Binder design against a Knr4/Smi1-like protein

The target is a Knr4/Smi1-like domain-containing protein from Mycobacteriaceae.

Target sequence: MSERDREILAKHVEGTANTIRQYVDILEGESSPAGREAIYALAHDEGVDPDDFDYTESLQEWPLEIVDERGREFAVVLSTGGPHVEVVADGLSSPRLEGYWGGERVTRYGDYLSTFLDYFIER

Starting minibinder: RRRRAYGEGGEPSEAFYAAQDEIIEEAERKGVEAFTREDLNRILDRFAERLSRREKRLLRQHYSDLTGR

Here is the predicted structure of the unmutated complex.
Amino acid sequence: MSERDREILAKHVEGTANTIRQYVDILEGESSPAGREAIYALAHDEGVDPDDFDYTESLQEWPLEIVDERGREFAVVLSTGGPHVEVVADGLSSPRLEGYWGGERVTRYGDYLSTFLDYFIER
Amino acid sequence: RRRRAYGEGGEPSEAFYAAQDEIIEEAERKGVEAFTREDLNRILDRFAERLSRREKRLLRQHYSDLTGR
């Protein structure tokens, strides 16, 4: 039971990291090969025709909650109610993608997370 | 301290969380490898009238992130 829950958490965090990278690929070059490939993959995930896929709308509507505590942290919550998954920066360390469920925690780092957060901070 | 949702805002509905629970329960029961998109669609169909377009999109993305499909 907890073994399967840990597998579910790890899969979810890995999948979310990939999805974030896909959006970042688009933001860095919508017409680039990587950006076009990301559009097709994201459209497939949502079950929509790539020609009808509005990636800006999908990205803007993805966060469930934005936490903005000036001077302490900025977090984009992407899943909650089990597992909890968010991208967060606290000003002291590199931005990170974190998932937690029960007592388990999975963390990923990467420069692409800064690009992802910057998209929401400006808004 | 302030929180806000982007886009069409607000906390997802009770139906959204109920559907999410069923997705997780299915993954726990049969494993993510055996959890097909057809299974997802059957879950979503049971909630369809109570889910917004955004909520369905979020649940499909949740499934794809969870399963790699």

All structures and mutation effects described here come from computer prediction rather than measurement.

In the first round, how does A5D/E8D/L66I alter the way the binder recognises the target? Predicted recognition worsens sharply. In the parent sequence, loop residues Ala5 and Glu8 only graze the target, while Leu66, in the third helix, rests against target Ile8. The variant has no reliable bound position. Added negative charge near an acidic surface or the branching of isoleucine could be responsible, but the effects cannot be separated.

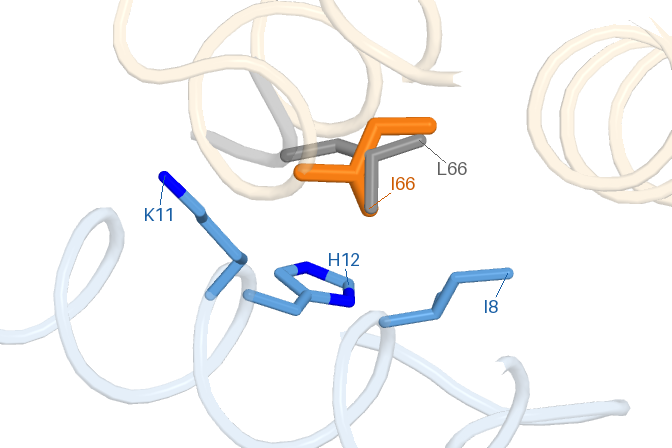
L66I overlaid on the parent's pose near target Ile8, Lys11 and His12, with the old side chain gray, the new one orange and target residues blue. In every panel, a dashed line is a polar contact in that particular model; the text goes by what most predictions agree on, which may be fewer bonds.

Does R54N/L58R/Q61N reduce the binder's affinity for the target? Yes, predicted affinity falls steeply, and no convincing complex forms. All three positions lie in the binder's third helix: Arg54 hydrogen-bonds to the backbone of target Glu61 and Pro63, Leu58 packs against target Trp62, and Gln61 hydrogen-bonds to target Thr19. The shorter asparagines may fall short of these partners, and arginine puts charge into a hydrophobic contact.

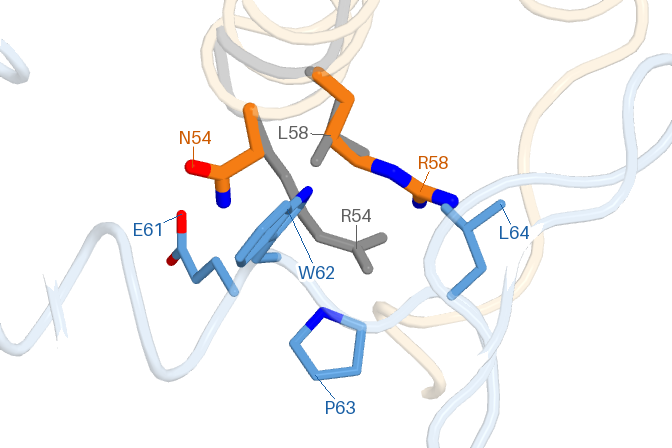
R54N and L58R overlaid on the parent's pose beside target Glu61, Trp62, Pro63 and Leu64.

Does the Q61R variant retain less affinity than the parent sequence? Yes, it is predicted to retain less. Arginine keeps the hydrogen bond to target Thr19, adds packing against Thr19, Leu42, Asp45 and Trp62, and forms a salt bridge with Asp45. However, binder Arg53 loses its salt bridge to target Glu57, binder Ser64 leaves Asp45, and binder Asp65 loses its hydrogen bond to target Thr16. The larger side chain seems to gain contacts at its neighbours' expense.

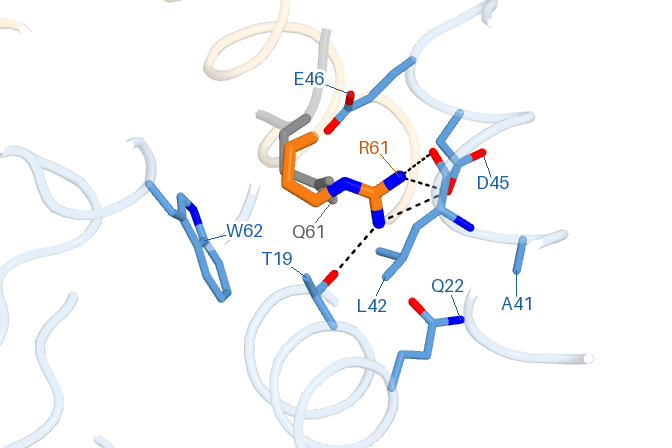
Q61R among target Thr19, Leu42, Asp45 and Trp62.

How does the E28Q/R57I/R60K variant bind compared with the parent sequence? It is expected to bind far more weakly, and its placement is uncertain. Binder Glu28, in the first helix, lies against target Ile8 and near the like-charged Asp5. In the third helix, Arg60 leans on target Glu46, and Arg57 forms salt bridges with target Glu46, Glu57 and Glu61. Isoleucine cannot pair with that acidic cluster, making R57I a plausible but unproven cause.

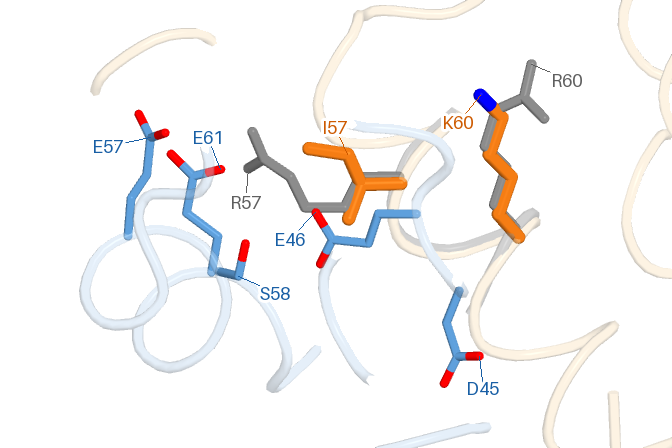
R57I and R60K overlaid on the parent's pose near target Asp45, Glu46, Glu57 and Glu61.

How does E11P affect recognition of the target? Modelled recognition becomes much worse. Neither residue at this binder loop position touches the target steadily, so direct contacts do not explain the result. Elsewhere, the binder's first helix gains some packing, while its Arg2 and Arg3 lose bonds to target Asp68 and Glu65. Proline may restrict the shape of the loop.

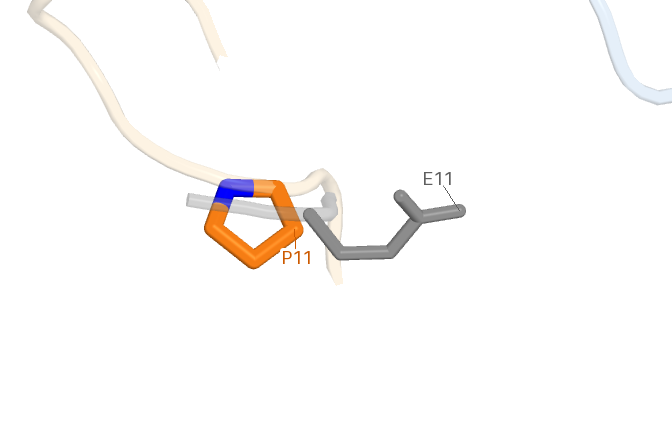
E11P, with no target residue close enough to be drawn.

Does L66Y lower affinity for the target? Yes, the predicted drop is large. Binder Leu66 packs against target Ile8, whereas tyrosine lies against Lys11 and His12. Among other shifts, binder Arg57 loses its salt bridge to target Glu57, and binder Arg1 approaches the like-charged target Arg70. The ring may be too bulky for leucine's place and so disturb the wider fit.

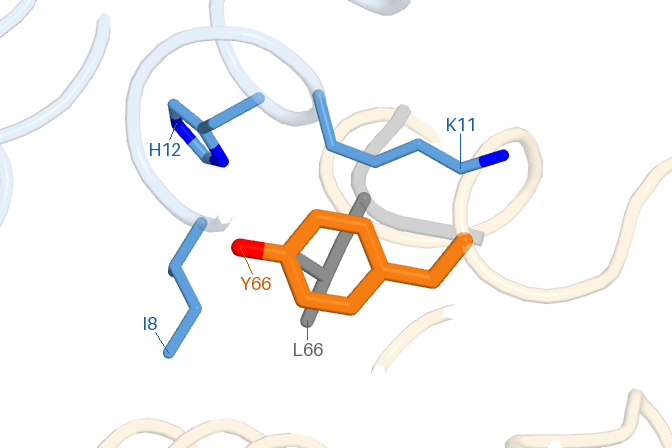
L66Y beside target Ile8, Lys11 and His12.

Does the V32R variant hold less affinity than the parent sequence? Yes, far less is predicted, and the binder finds no dependable position. Binder Val32 sits in the loop after the first helix and packs against target Lys11. Arginine replaces a compact hydrophobic contact with a long, positive side chain beside another positive charge, so repulsion or crowding is a likely explanation.

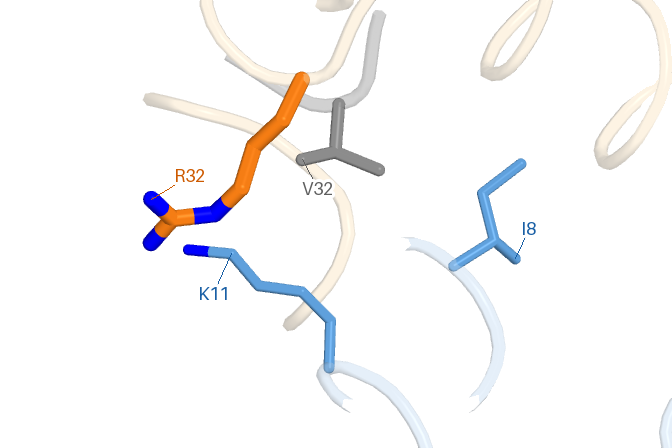
V32R overlaid on the parent's pose near target Ile8 and Lys11.

How does E8R/R57L/L58M bind relative to the parent sequence? Predicted binding is much weaker, with no well-defined complex. Binder Glu8 has little contact to lose, but leucine at 57 cannot form arginine's salt bridges, and methionine at 58 changes the shape presented to target Trp62. The result fits a need for Arg57, although the accompanying mutations prevent a firm conclusion.

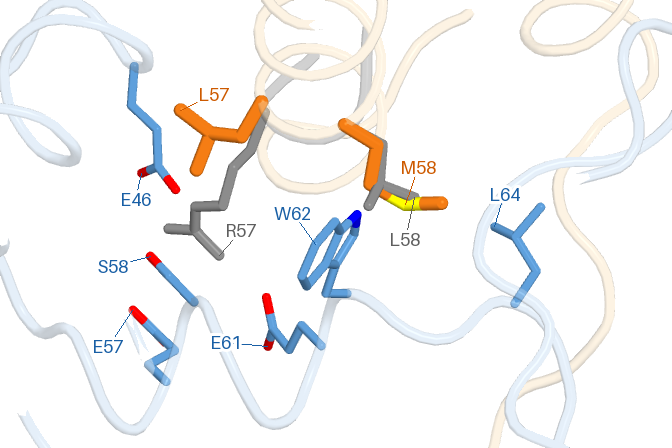
R57L and L58M overlaid on the parent's pose near target Glu46, Glu57, Glu61 and Trp62.

How does R4Q/D21P/R60S change recognition? It deteriorates greatly in the prediction, leaving the binding mode unresolved. Binder Arg4, in the N-terminal strand, pairs with target Ile66 through the backbone, which glutamine could also do. Binder Asp21 only brushes target Gly81, but proline there could disrupt the first helix. Serine at 60 also gives up arginine's reach toward target Glu46. The cause cannot be narrowed to a single mutation.

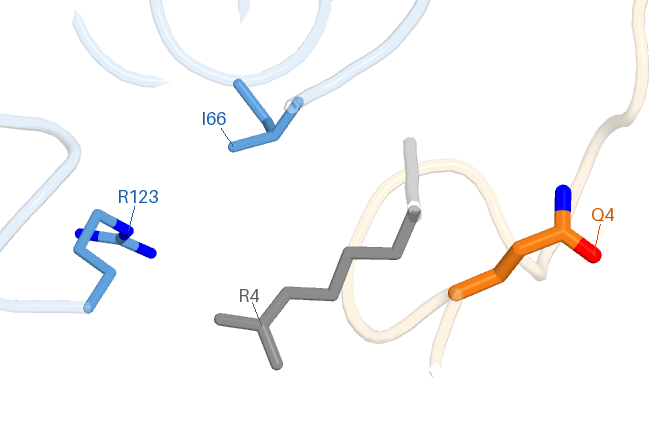
R4Q overlaid on the parent's pose near target Ile66 and Arg123.

Does E28L/K30R/R57H reduce affinity? Yes, computed affinity drops heavily, and the binder cannot be placed with confidence. In its first helix, leucine removes the negative charge near target Asp5, and K30R conserves charge at a position that scarcely meets target Arg4. Histidine at 57 is shorter than arginine and mostly uncharged, so it probably serves the target's glutamate cluster poorly, though it is not tested alone.

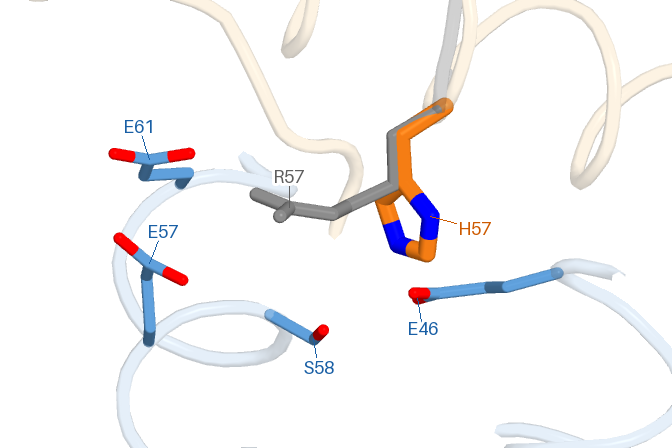
R57H overlaid on the parent's pose among target Glu46, Glu57, Ser58 and Glu61.

Does the D65Q variant retain less affinity than the parent sequence? No, it is predicted to hold more. Binder Asp65, in the third helix, packs against target Gly15 and Thr16 and hydrogen-bonds to Thr16 and Thr19. Glutamine keeps the packing and bonds to His12 and Thr19 instead. Its longer, neutral side chain can both donate and accept hydrogen bonds, which may suit this polar patch. Binder Leu66 now packs against target His12. Binder Arg2 and Arg3 lose their bonds to target Asp68 and Glu65, suggesting that these are dispensable. D65Q joins the parent sequence.

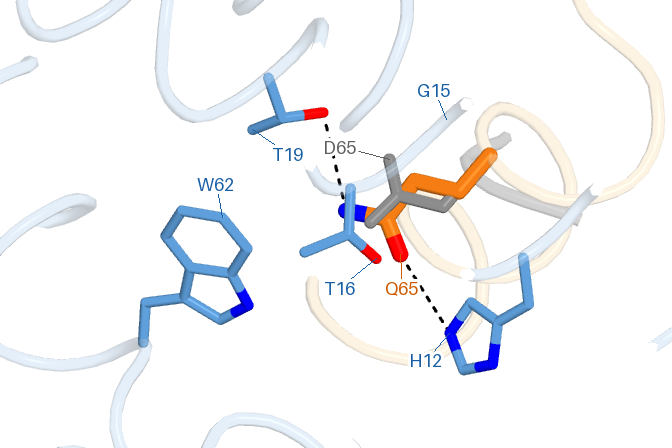
D65Q beside target His12, Gly15, Thr16 and Thr19.

How does the S64A variant bind compared with this new parent? It is modelled to bind about as well. Both serine and alanine at this third-helix position pack against target Asp45, so the hydroxyl appears unnecessary. Binder Gln65 gains a hydrogen bond to target Thr16 without clear benefit, and Ser64 stays.

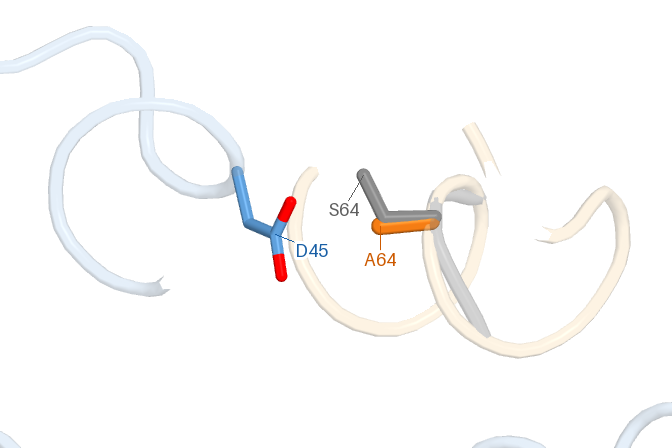
S64A next to target Asp45.

How does L66Y alter recognition with Gln65 in place? Predicted recognition is far poorer. Binder Leu66 packs against target His12 in this parent, and the tyrosine variant has no trustworthy bound arrangement. A large loss in both backgrounds strengthens the inference that this position cannot accommodate the ring.

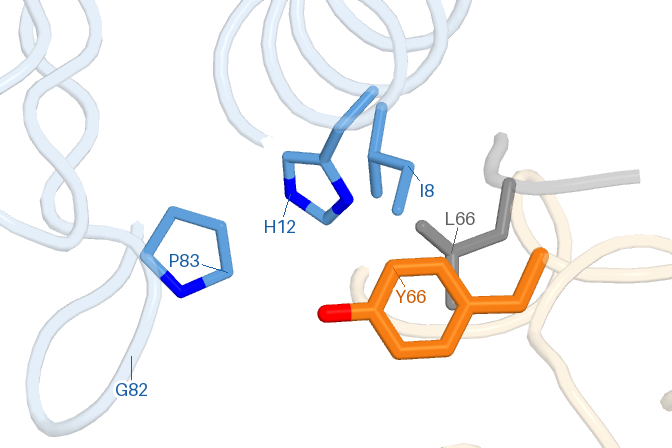
L66Y near target Ile8, His12, Gly82 and Pro83.

Does G7Y reduce affinity for the target? No, predicted affinity stays about level. Gly7, in the binder's loop after its strand, makes a backbone hydrogen bond with target Leu64. Tyrosine gives that up and packs against target Glu61, an apparently even trade. The mutation is not carried forward.

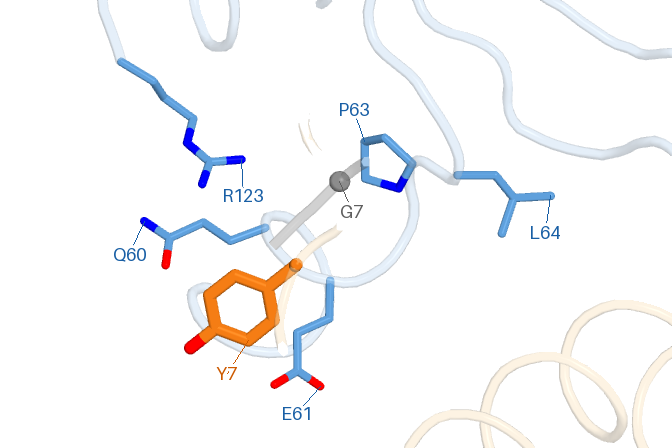
G7Y near target Glu61, Pro63 and Leu64.

Does the L58F variant keep less affinity than the parent sequence? Yes, it is expected to keep far less, and no credible complex emerges. Binder Leu58 packs against target Trp62. Phenylalanine is also hydrophobic, but its ring is larger and more rigid, suggesting that shape matters here. The earlier losses in variants carrying arginine or methionine at 58 are consistent with a close fit for leucine.

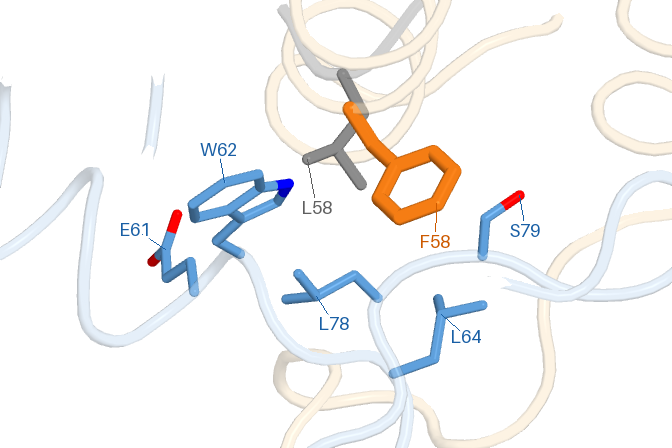
L58F near target Trp62, Leu64 and Leu78.

How does R3Y/A5P/N41D bind compared with the parent sequence? Predicted binding is much the same. Arginine and tyrosine at binder position 3 both merely skim the target strand around Ile66. Proline at 5 loses alanine's faint contacts, and position 41, in the second helix, has no steady contact either way. Binder Leu66 shifts from target His12 to Ile8. These peripheral mutations seem tolerated together, but are not kept.

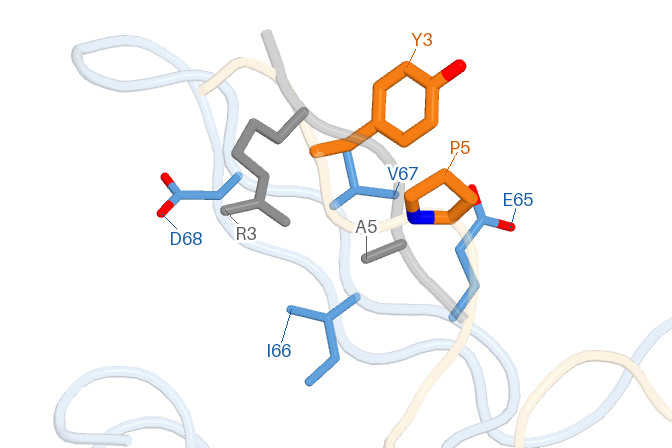
R3Y and A5P along target Glu65, Ile66, Val67 and Asp68.

How does R4Y/E28R/H62F alter recognition of the target? Predicted recognition improves. Binder Arg4 only grazes the target strand in this parent, whereas Tyr4 packs against target Ile66 and makes a backbone hydrogen bond with it. At binder position 28, arginine keeps the backbone hydrogen bond to target Arg4, turns a like-charge encounter with Asp5 into a salt bridge, and packs against Trp101. Binder Phe62 lies against target His12, as histidine did, and binder Arg57 regains its salt bridge to target Glu57. The charge reversal is an appealing explanation, but no mutation is isolated, and all three are carried forward.

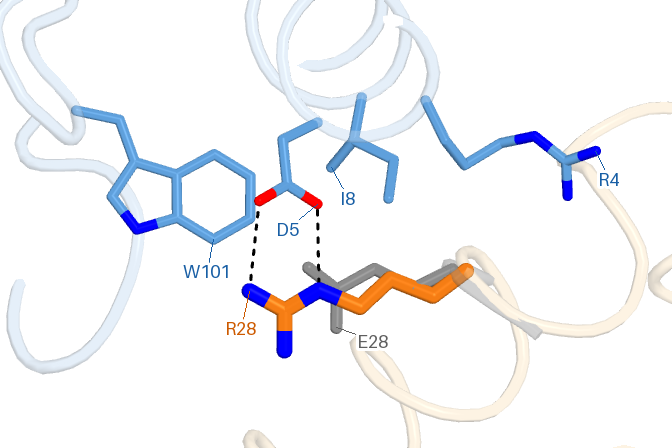
E28R among target Arg4, Asp5, Ile8 and Trp101.

The best design overall carries R4Y/E28R/H62F/D65Q. It is predicted to bind far better than the starting minibinder, with a confidently modelled interface.

Final sequence: RRRYAYGEGGEPSEAFYAAQDEIIEEARRKGVEAFTREDLNRILDRFAERLSRREKRLLRQFYSQLTGR

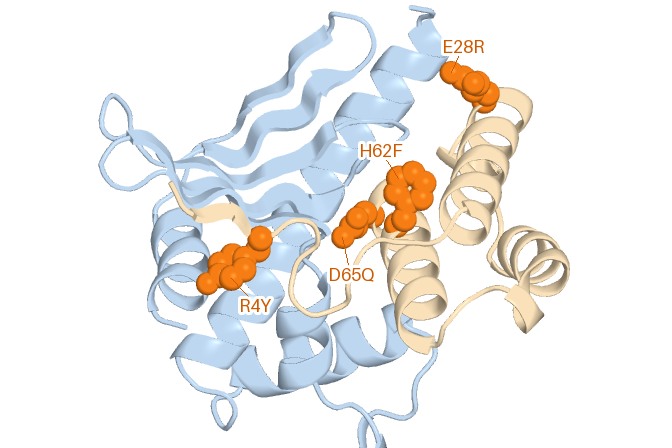
The whole final complex, with the target pale blue, the binder pale orange and side chains that differ from the start as orange spheres.

The predictions favor a binder whose third helix carries much of the interface. Arginines at binder positions 53, 54, 57 and 60 face the acidic region of target Glu46, Glu57 and Glu61. Every variant replacing Arg57 fares much worse, although each also has other mutations. Leucine suits position 58 against target Trp62 and position 66 near target Ile8 and His12. Glutamine is preferred to arginine at 61 and to aspartate at 65, where it bonds to target His12 and Thr19. Either serine or alanine serves at 64.

Elsewhere, the modelled interface uses compact Val32 against target Lys11, and binder Tyr17, Gln20 and Ile24 against target Thr80, Gly81 and Trp101. It benefits from the combination of Tyr4 on target Ile66, Arg28 beside target Asp5 and Phe62 on target His12. The predictions argue against phenylalanine at binder position 58, tyrosine at 66, arginine at 32 and proline at 11, and against adding contacts that cost neighbouring residues their own.